The target is a putative phage tail assembly chaperone from an unclassified Shewanella.

Target sequence: MKKDDMKAIPENEALALLKGMQGAKSVTVPVFLQRQKLHDGVTFSVSLADYNKFLNASQSGKVSLTVASKDLLMHTVDKEHKAFLTELLGVTGMLDFVMGEVIKEVAPHVSSTLD

Starting binder sequence: MSESSYYFLVNFLIIKASRYDFDKEGAEELKRKAEKLKEEIENSGEASEYLLEAVEKLIRYLERIASQ

The two are predicted to dock like this:
Amino acid sequence: MKKDDMKAIPENEALALLKGMQGAKSVTVPVFLQRQKLHDGVTFSVSLADYNKFLNASQSGKVSLTVASKDLLMHTVDKEHKAFLTELLGVTGMLDFVMGEVIKEVAPHVSSTLD
Amino acid sequence: MSESSYYFLVNFLIIKASRYDFDKEGAEELKRKAEKLKEEIENSGEASEYLLEAVEKLIRYLERIASQ
Repeated sequence: MKKDDMKAIPENEALALLKGMQGAKSVTVPVFLQRQKLHDGVTFSVSLADYNKFLNASQSGKVSLTVASKDLLMHTVDKEHKAFLTELLGVTGMLDFVMGEVIKEVAPHVSSTLD
Repeated sequence: MSESSYYFLVNFLIIKASRYDFDKEGAEELKRKAEKLKEEIENSGEASEYLLEAVEKLIRYLERIASQ
């Protein structure tokens, strides 16, 4: 069924859905290392603007993906968790892991953009 | 590498592919990166249905662009 044949929901319902999607998304990442739970949940508040800044930076050729990723996470983390995050990101593999957990909530259906 | 790490890398490649107007060489280069990542996922024991489907979709997309 082509999207042109689909019937749109009422505009007031669509606007309410869009407004609900516009706020910053709260993402909580529990941390386990060496079979121990080191943190109950490192919390990030990620707006669309924050995410787009990361995408633009990482694809600009001016900074590495690593630098762009660290900048996103350090900018969006709860201030009470910032010291823990700083130490966590010094552990091999944790940057990519935390980024994956964050973008699962911010961009959950990215592969559909290729349809 | 964890499933979460692969999720991040696959989604990053998809976004990159969807946002740039590639010539054939750019699409071939990105396709090689996606193929290498697919091999890593397959060999890792962390292969999920989503990850494999997503990276294979990305590879097919890039093949279409490279063939234009």

All structures and binding effects described here are computed, not measured.

## Mutant 1

Binder Ser5 to Ala, Tyr50 to Arg and Ala54 to Leu are tried together. Ser5 contacts target Asp96 and hydrogen-bonds to the Phe97 backbone, while the other two graze target Ser111. The mutant is predicted to bind more weakly than the starting design, which remains the baseline. No reliable placement emerges, leaving the cause unclear.

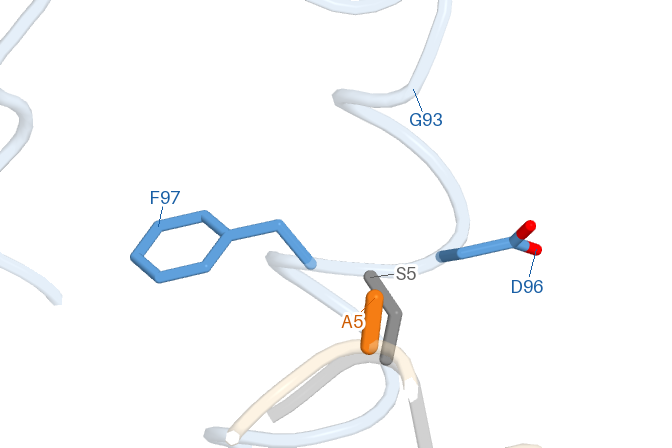
Ser5 to Ala near target Asp96 and Phe97, with the old side chain gray, the new one orange and target residues blue. Here and below, any dashes link polar atoms that lie close in one sampled model; only those that persist from model to model count as bonds in the text.

## Mutant 2

The binder mutations are Leu9 to Arg, Phe12 to Lys and Ser18 to Gln. Leu9 has no steady contact, Phe12 rests against target Leu65, and Ser18 brushes target Thr113 and Leu114. The calculation favors this mutant, making it the baseline. Lys12 keeps the Leu65 contact and adds a salt bridge to target Asp96, while Arg9 and Gln18 make only light contacts. The bridge plausibly helps, though it is not tested alone.

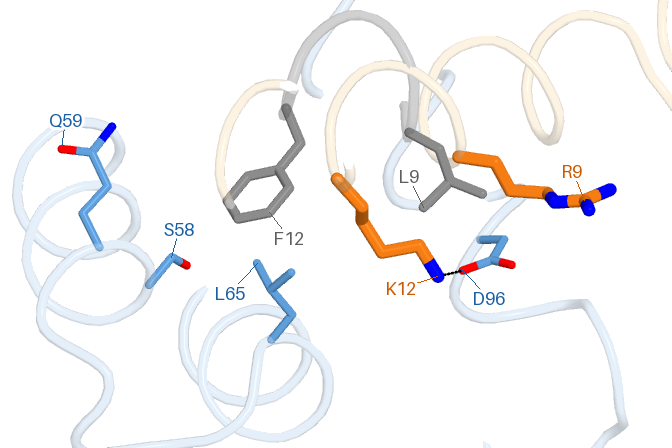
Phe12 to Lys and Leu9 to Arg, with target Leu65 and Asp96.

## Mutant 3

Ile15 to Leu, Arg19 to Ala and Lys57 to Arg alter binder residues that respectively meet target Phe54, Leu55, Ser58 and Leu65, lean on Gln59, and form a salt bridge with Asp115. Predicted binding is much weaker, so the baseline stays. The complex cannot be modelled confidently; even the conservative substitutions may fit poorly.

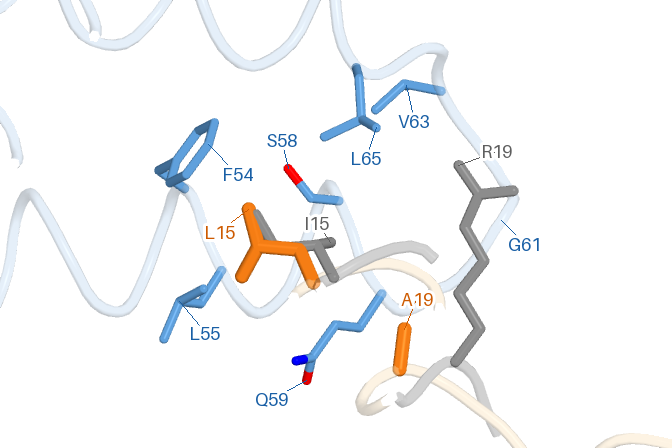
Ile15 to Leu and Arg19 to Ala, overlaid on the baseline pose near target Phe54, Leu55 and Gln59.

## Mutant 4

The binder takes Ser4 to Arg, Lys12 to Val and Gln18 to Val. Ser4 hydrogen-bonds to target Glu101 and Lys104, Lys12 pairs with target Asp96, and Gln18 makes only glancing contacts. The set is computed to be strongly unfavorable and is dropped. Its pose is uncertain, but valine cannot keep the salt bridge, and arginine may crowd the serine's site.

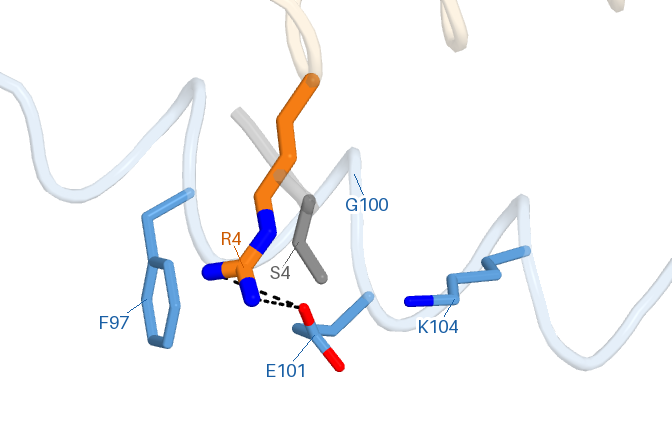
Ser4 to Arg beside target Phe97, Gly100, Glu101 and Lys104.

## Mutant 5

Next come binder Asn11 to Val, Arg19 to Glu and Arg64 to Phe. In that order, the old residues touch target Ile103 and Val110, contact Gln59, and skim Leu114. The calculation strongly disfavors the combination, and the baseline holds. No dependable pose is found. Losing both arginines makes the binder more negative, which may suit this site's acidic residues poorly.

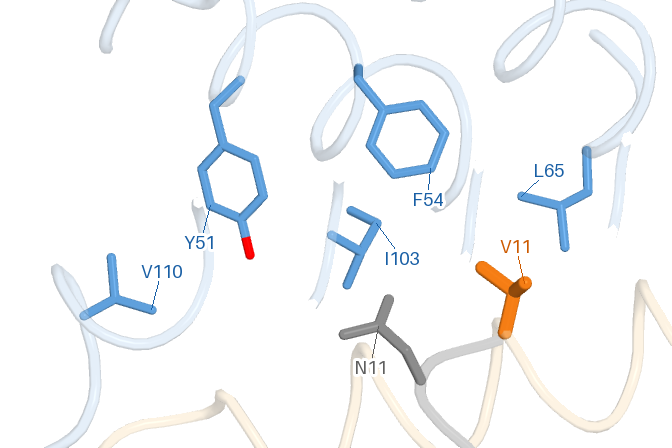
Asn11 to Val near target Ile103 and Val110.

## Mutant 6

The sole mutation is binder Ile14 to His, at a position lying against target Val110, Ser111 and Leu114. It is expected to reduce affinity sharply and is not kept. The binder has no clear placement, probably because a polar ring replaces a branched hydrocarbon on a largely nonpolar patch.

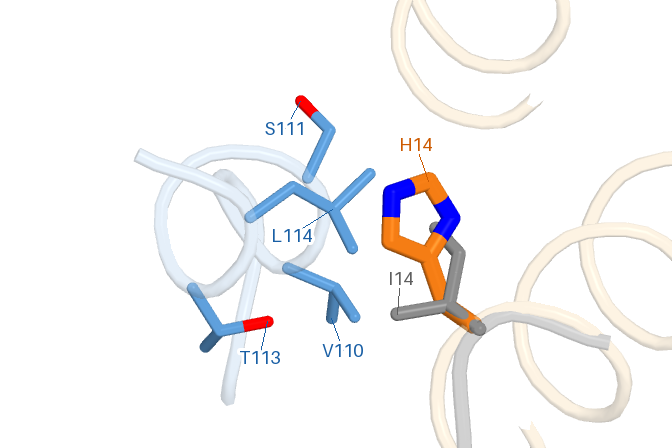
Ile14 to His, overlaid on the baseline pose beside target Val110, Ser111 and Leu114.

## Mutant 7

Binder Phe8 to Ala accompanies Tyr50 to Trp and Leu58 to Ser. Phe8 nestles among target Phe54, Asp96, Met99 and Ile103; Tyr50 hydrogen-bonds to the target's Pro108 backbone; Leu58 covers target Leu114. This mutant is predicted to bind far more weakly and is discarded. Its pose is unresolved, but shrinking Phe8 and Leu58 likely removes important hydrophobic packing.

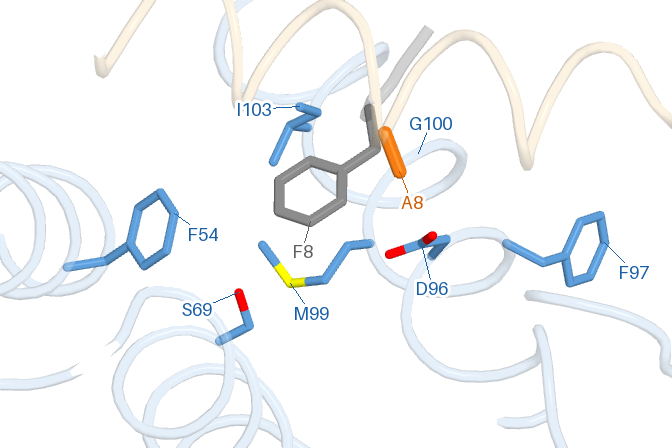
Phe8 to Ala, overlaid on the baseline pose among target Phe54, Met99 and Ile103.

## Mutant 8

Binder Tyr50 to Arg is tried alone, replacing the hydrogen-bond partner of the target's Pro108 backbone. The mutation is expected to enhance affinity and enters the baseline. Arg50 lies along target Lys104 despite their like charges. Its long side chain may pack usefully there, but the contacts do not fully explain the gain.

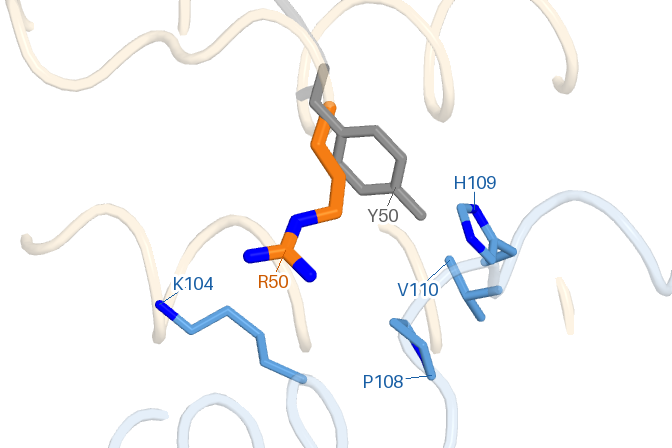
Tyr50 to Arg near target Lys104 and Pro108.

## Mutant 9

This mutant combines binder Met1 to Ser, Tyr6 to Phe and Asn11 to Val. Only Asn11 has steady contacts, with target Ile103 and Val110. Tighter binding is predicted, and all three carry forward. Val11 touches the same residues lightly, Ser1 grazes target Phe97, and Phe6 stays off the target. Binder Gln18 gains hydrogen bonds to target Thr113. Valine may suit its nonpolar neighbors better, although credit cannot be assigned.

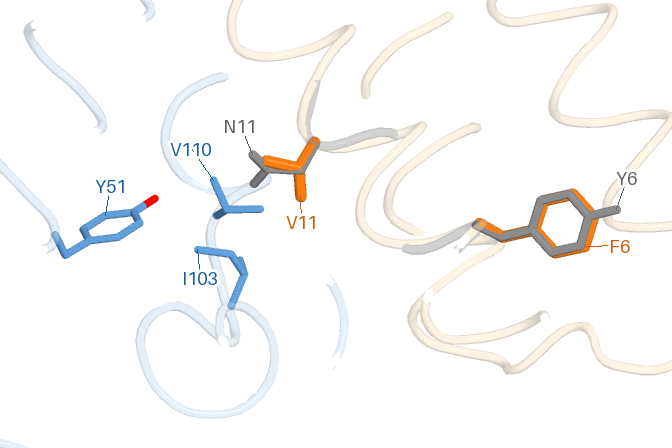
Asn11 to Val and Tyr6 to Phe, with target Ile103 and Val110.

## Mutant 10

The binder receives Ser2 to Ala, Ser5 to Ala and Ala54 to Leu. Ser2 has no steady partner, Ser5 skims target Gly93, Asp96 and Phe97, and Ala54 brushes target Ser111. The calculation disfavors the set, leaving the baseline unchanged. Ala5 settles against Asp96 and Leu54 against Ser111, but binder Glu3 loses its salt bridge to target Lys104. Ser2 may help by capping the start of its helix, which alanine cannot do.

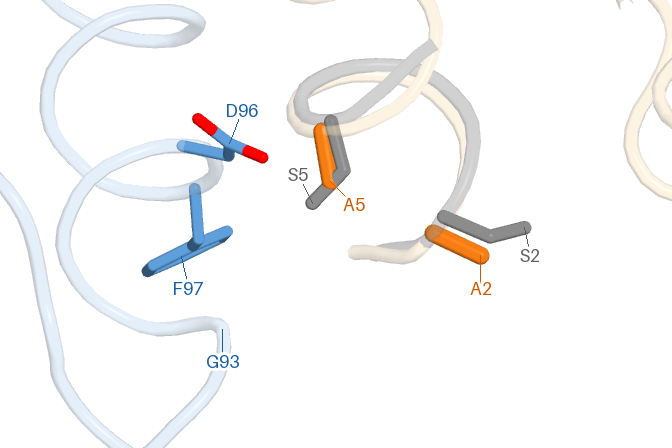
Ser5 to Ala and Ser2 to Ala, with target Gly93, Asp96 and Phe97.

## Mutant 11

Binder Lys12 to His, Gln18 to Leu and Arg19 to His replace, respectively, a salt bridge to target Asp96 and hydrogen bonds to Thr113 and the Ser58 backbone. A large drop in affinity is expected, so none is retained. No trustworthy pose results. Leucine's side chain cannot hydrogen-bond, and mostly neutral histidine probably substitutes poorly for long, positive side chains.

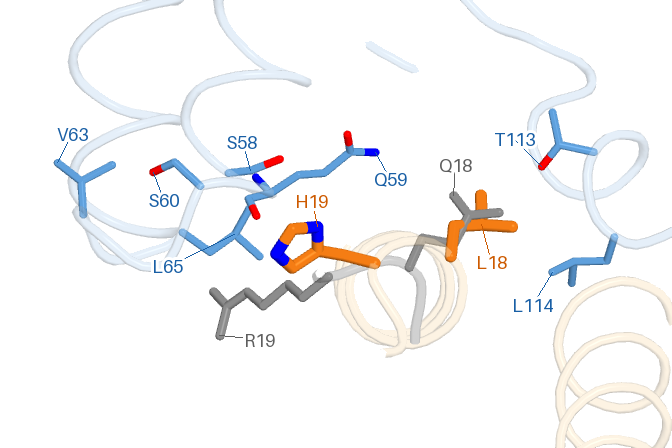
Gln18 to Leu and Arg19 to His near target Ser58, Gln59 and Thr113.

## Mutant 12

Binder Ser5 to Ala and Ala54 to Leu return with Leu51 to Thr. Ser5 and Ala54 touch the target only lightly, and Leu51 has no steady contact. The combination is computed to be favorable and becomes the baseline. Ala5 meets target Asp96 and Phe97, and Leu54 covers target Val110 and Ser111. Thr51 stays off the target, yet the contrast with mutant 10 suggests that gaining it, keeping Ser2, or both matter indirectly.

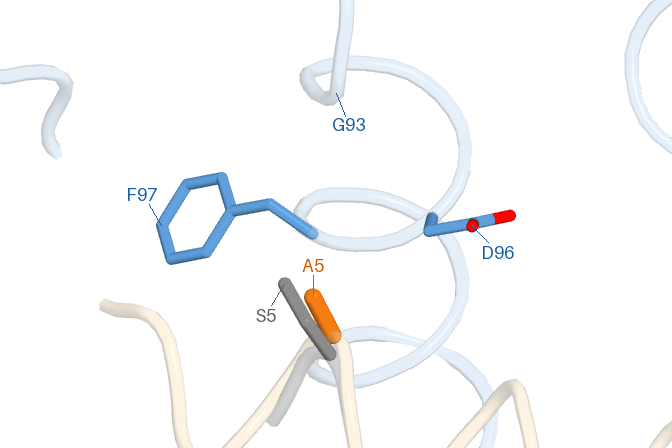
Ser5 to Ala beside target Gly93, Asp96 and Phe97.

## Mutant 13

Tyr7 to Arg, Phe8 to Leu and Tyr61 to Phe change binder aromatics that respectively contact target Lys104, the pocket around Met99, and Leu114. The mutant is strongly disfavored by the calculation and set aside. With placement uncertain, repulsion from Lys104 and an underfilled pocket are only possible explanations.

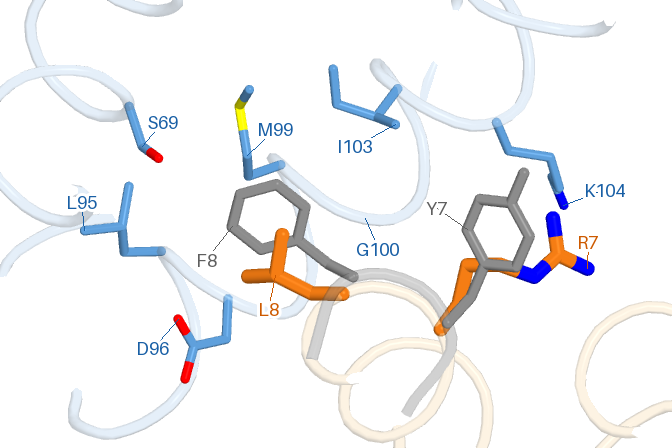
Phe8 to Leu and Tyr7 to Arg near target Met99, Ile103 and Lys104.

## Mutant 14

Binder Glu3 to Tyr alone replaces the salt-bridge partner of target Lys104. The mutant is predicted to bind much more weakly, and Glu3 stays. No convincing pose is obtained, suggesting that the charge pair helps anchor this end of the helix.

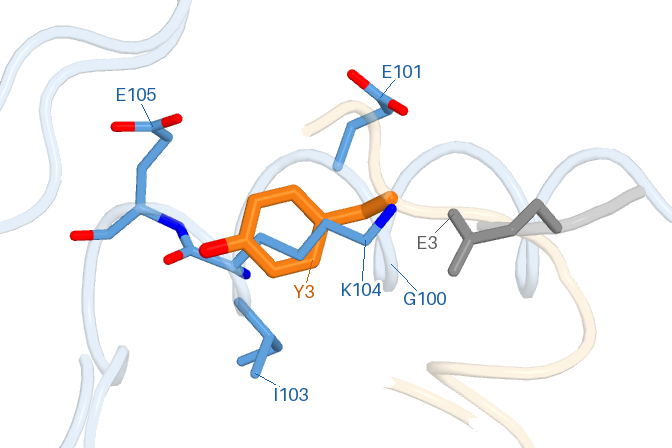
Glu3 to Tyr, overlaid on the baseline pose near target Glu101 and Lys104.

## Mutant 15

The binder mutations are Ser1 to Glu, Tyr20 to Phe and Leu58 to Lys. Ser1 grazes target Phe97, Tyr20 brushes target Gln59 and Ser60, and Leu58 sits against target Leu114. Together they are computed to be highly unfavorable, and the baseline stands. The pose is indeterminate, though a charge beside Leu114 is a plausible liability.

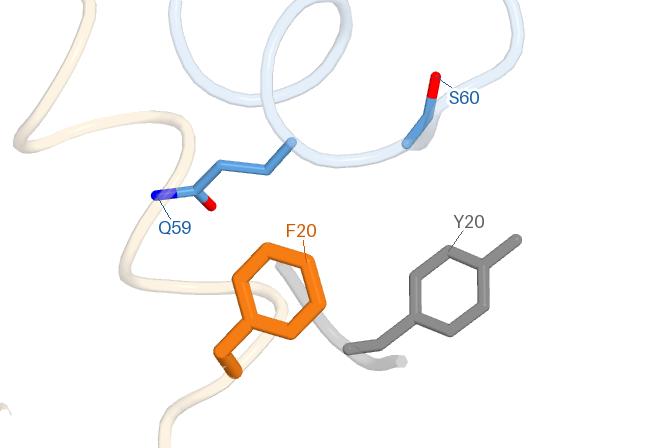
Tyr20 to Phe, overlaid on the baseline pose near target Gln59 and Ser60.

## Mutant 16

Binder Tyr20 to Arg joins Arg50 to Ala and Leu54 to Phe. The old residues respectively skim target Gln59 and Ser60, contact Lys104 and hydrogen-bond to its backbone, and cover Val110 and Ser111. These mutations are expected to reduce affinity and are dropped. Phe54 in the binder keeps leucine's partners, but Arg20 and Ala50 have none that persist. Losing Arg50's contacts is a likely contributor.

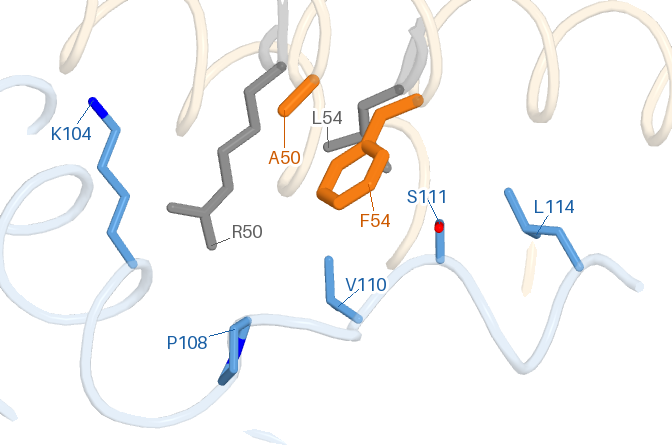
Leu54 to Phe and Arg50 to Ala, with target Lys104, Val110 and Ser111.

## Mutant 17

The binder takes Lys12 to Trp, Arg19 to Ser and Arg64 to Ile. Lys12 pairs with target Asp96, and the arginines hydrogen-bond to the target backbone at Ser58 and Leu114. Far weaker binding is predicted, so the baseline remains. Trp12 contacts target Ser58 and Leu65, but all those polar links vanish, as does binder Glu3's salt bridge. The bulky ring apparently cannot compensate.

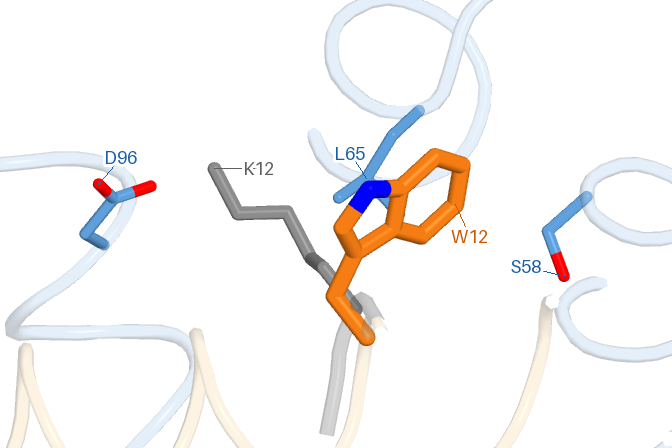
Lys12 to Trp among target Ser58, Leu65 and Asp96.

## Mutant 18

Binder Glu3 to Tyr is combined with Phe8 to Tyr and Tyr61 to Leu. Glu3 pairs with target Lys104, Phe8 fills the pocket around target Met99, and Tyr61 rests on target Leu114. The calculation strongly disfavors this mutant, which is not adopted. Tyr8 hydrogen-bonds to target Ser69 but loses target Phe54, Leu61 only grazes Leu114, and Tyr3 finds no steady partner. Given mutant 14, losing Glu3 could suffice to explain the result.

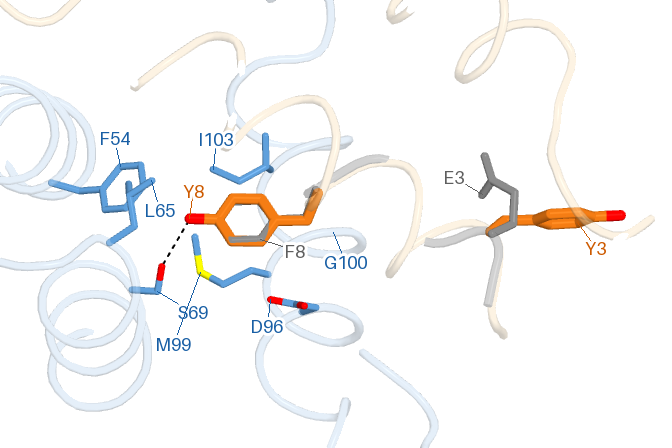
Phe8 to Tyr and Glu3 to Tyr, with target Phe54, Ser69 and Met99.

## What the predictions favor

The best design is mutant 12, which includes the mutations from mutants 2, 8 and 9 and is predicted to bind far more tightly than the start.

Final binder sequence: SSESAFYFRVVKLIIKAQRYDFDKEGAEELKRKAEKLKEEIENSGEASERTLELVEKLIRYLERIASQ

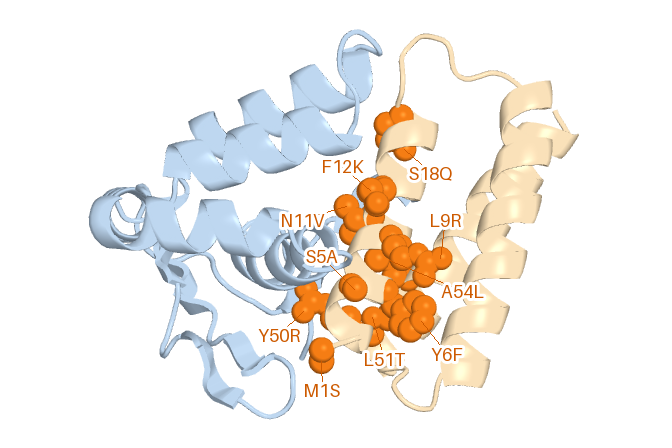
The final complex, with the target pale blue, the binder pale orange and side chains that differ from the start as orange spheres.

The predictions favor a hydrophobic center. Binder Phe8, Val11 and Ile15 cover target Phe54, Leu55, Leu65, Met99 and Ile103, while binder Ile14, Leu54, Leu58 and Tyr61 meet the target's Val110 to Leu114 stretch.

Around it, they favor specific polar partners. Binder Glu3, Lys12 and Lys57 form salt bridges with target Lys104, Asp96 and Asp115, respectively. Small binder Ser4 hydrogen-bonds to target Glu101 and Lys104, and binder arginines 19, 50 and 64 reach the target backbone.

The firmest evidence comes from single mutations, which support Glu3, Ile14 and Arg50; other preferences are inferred from combinations. The calculations argue against shrinking the central hydrophobic residues, making them polar, or trading salt bridges for aromatic bulk. Context also matters, since every mutation in the disfavored first mutant appears in the final design.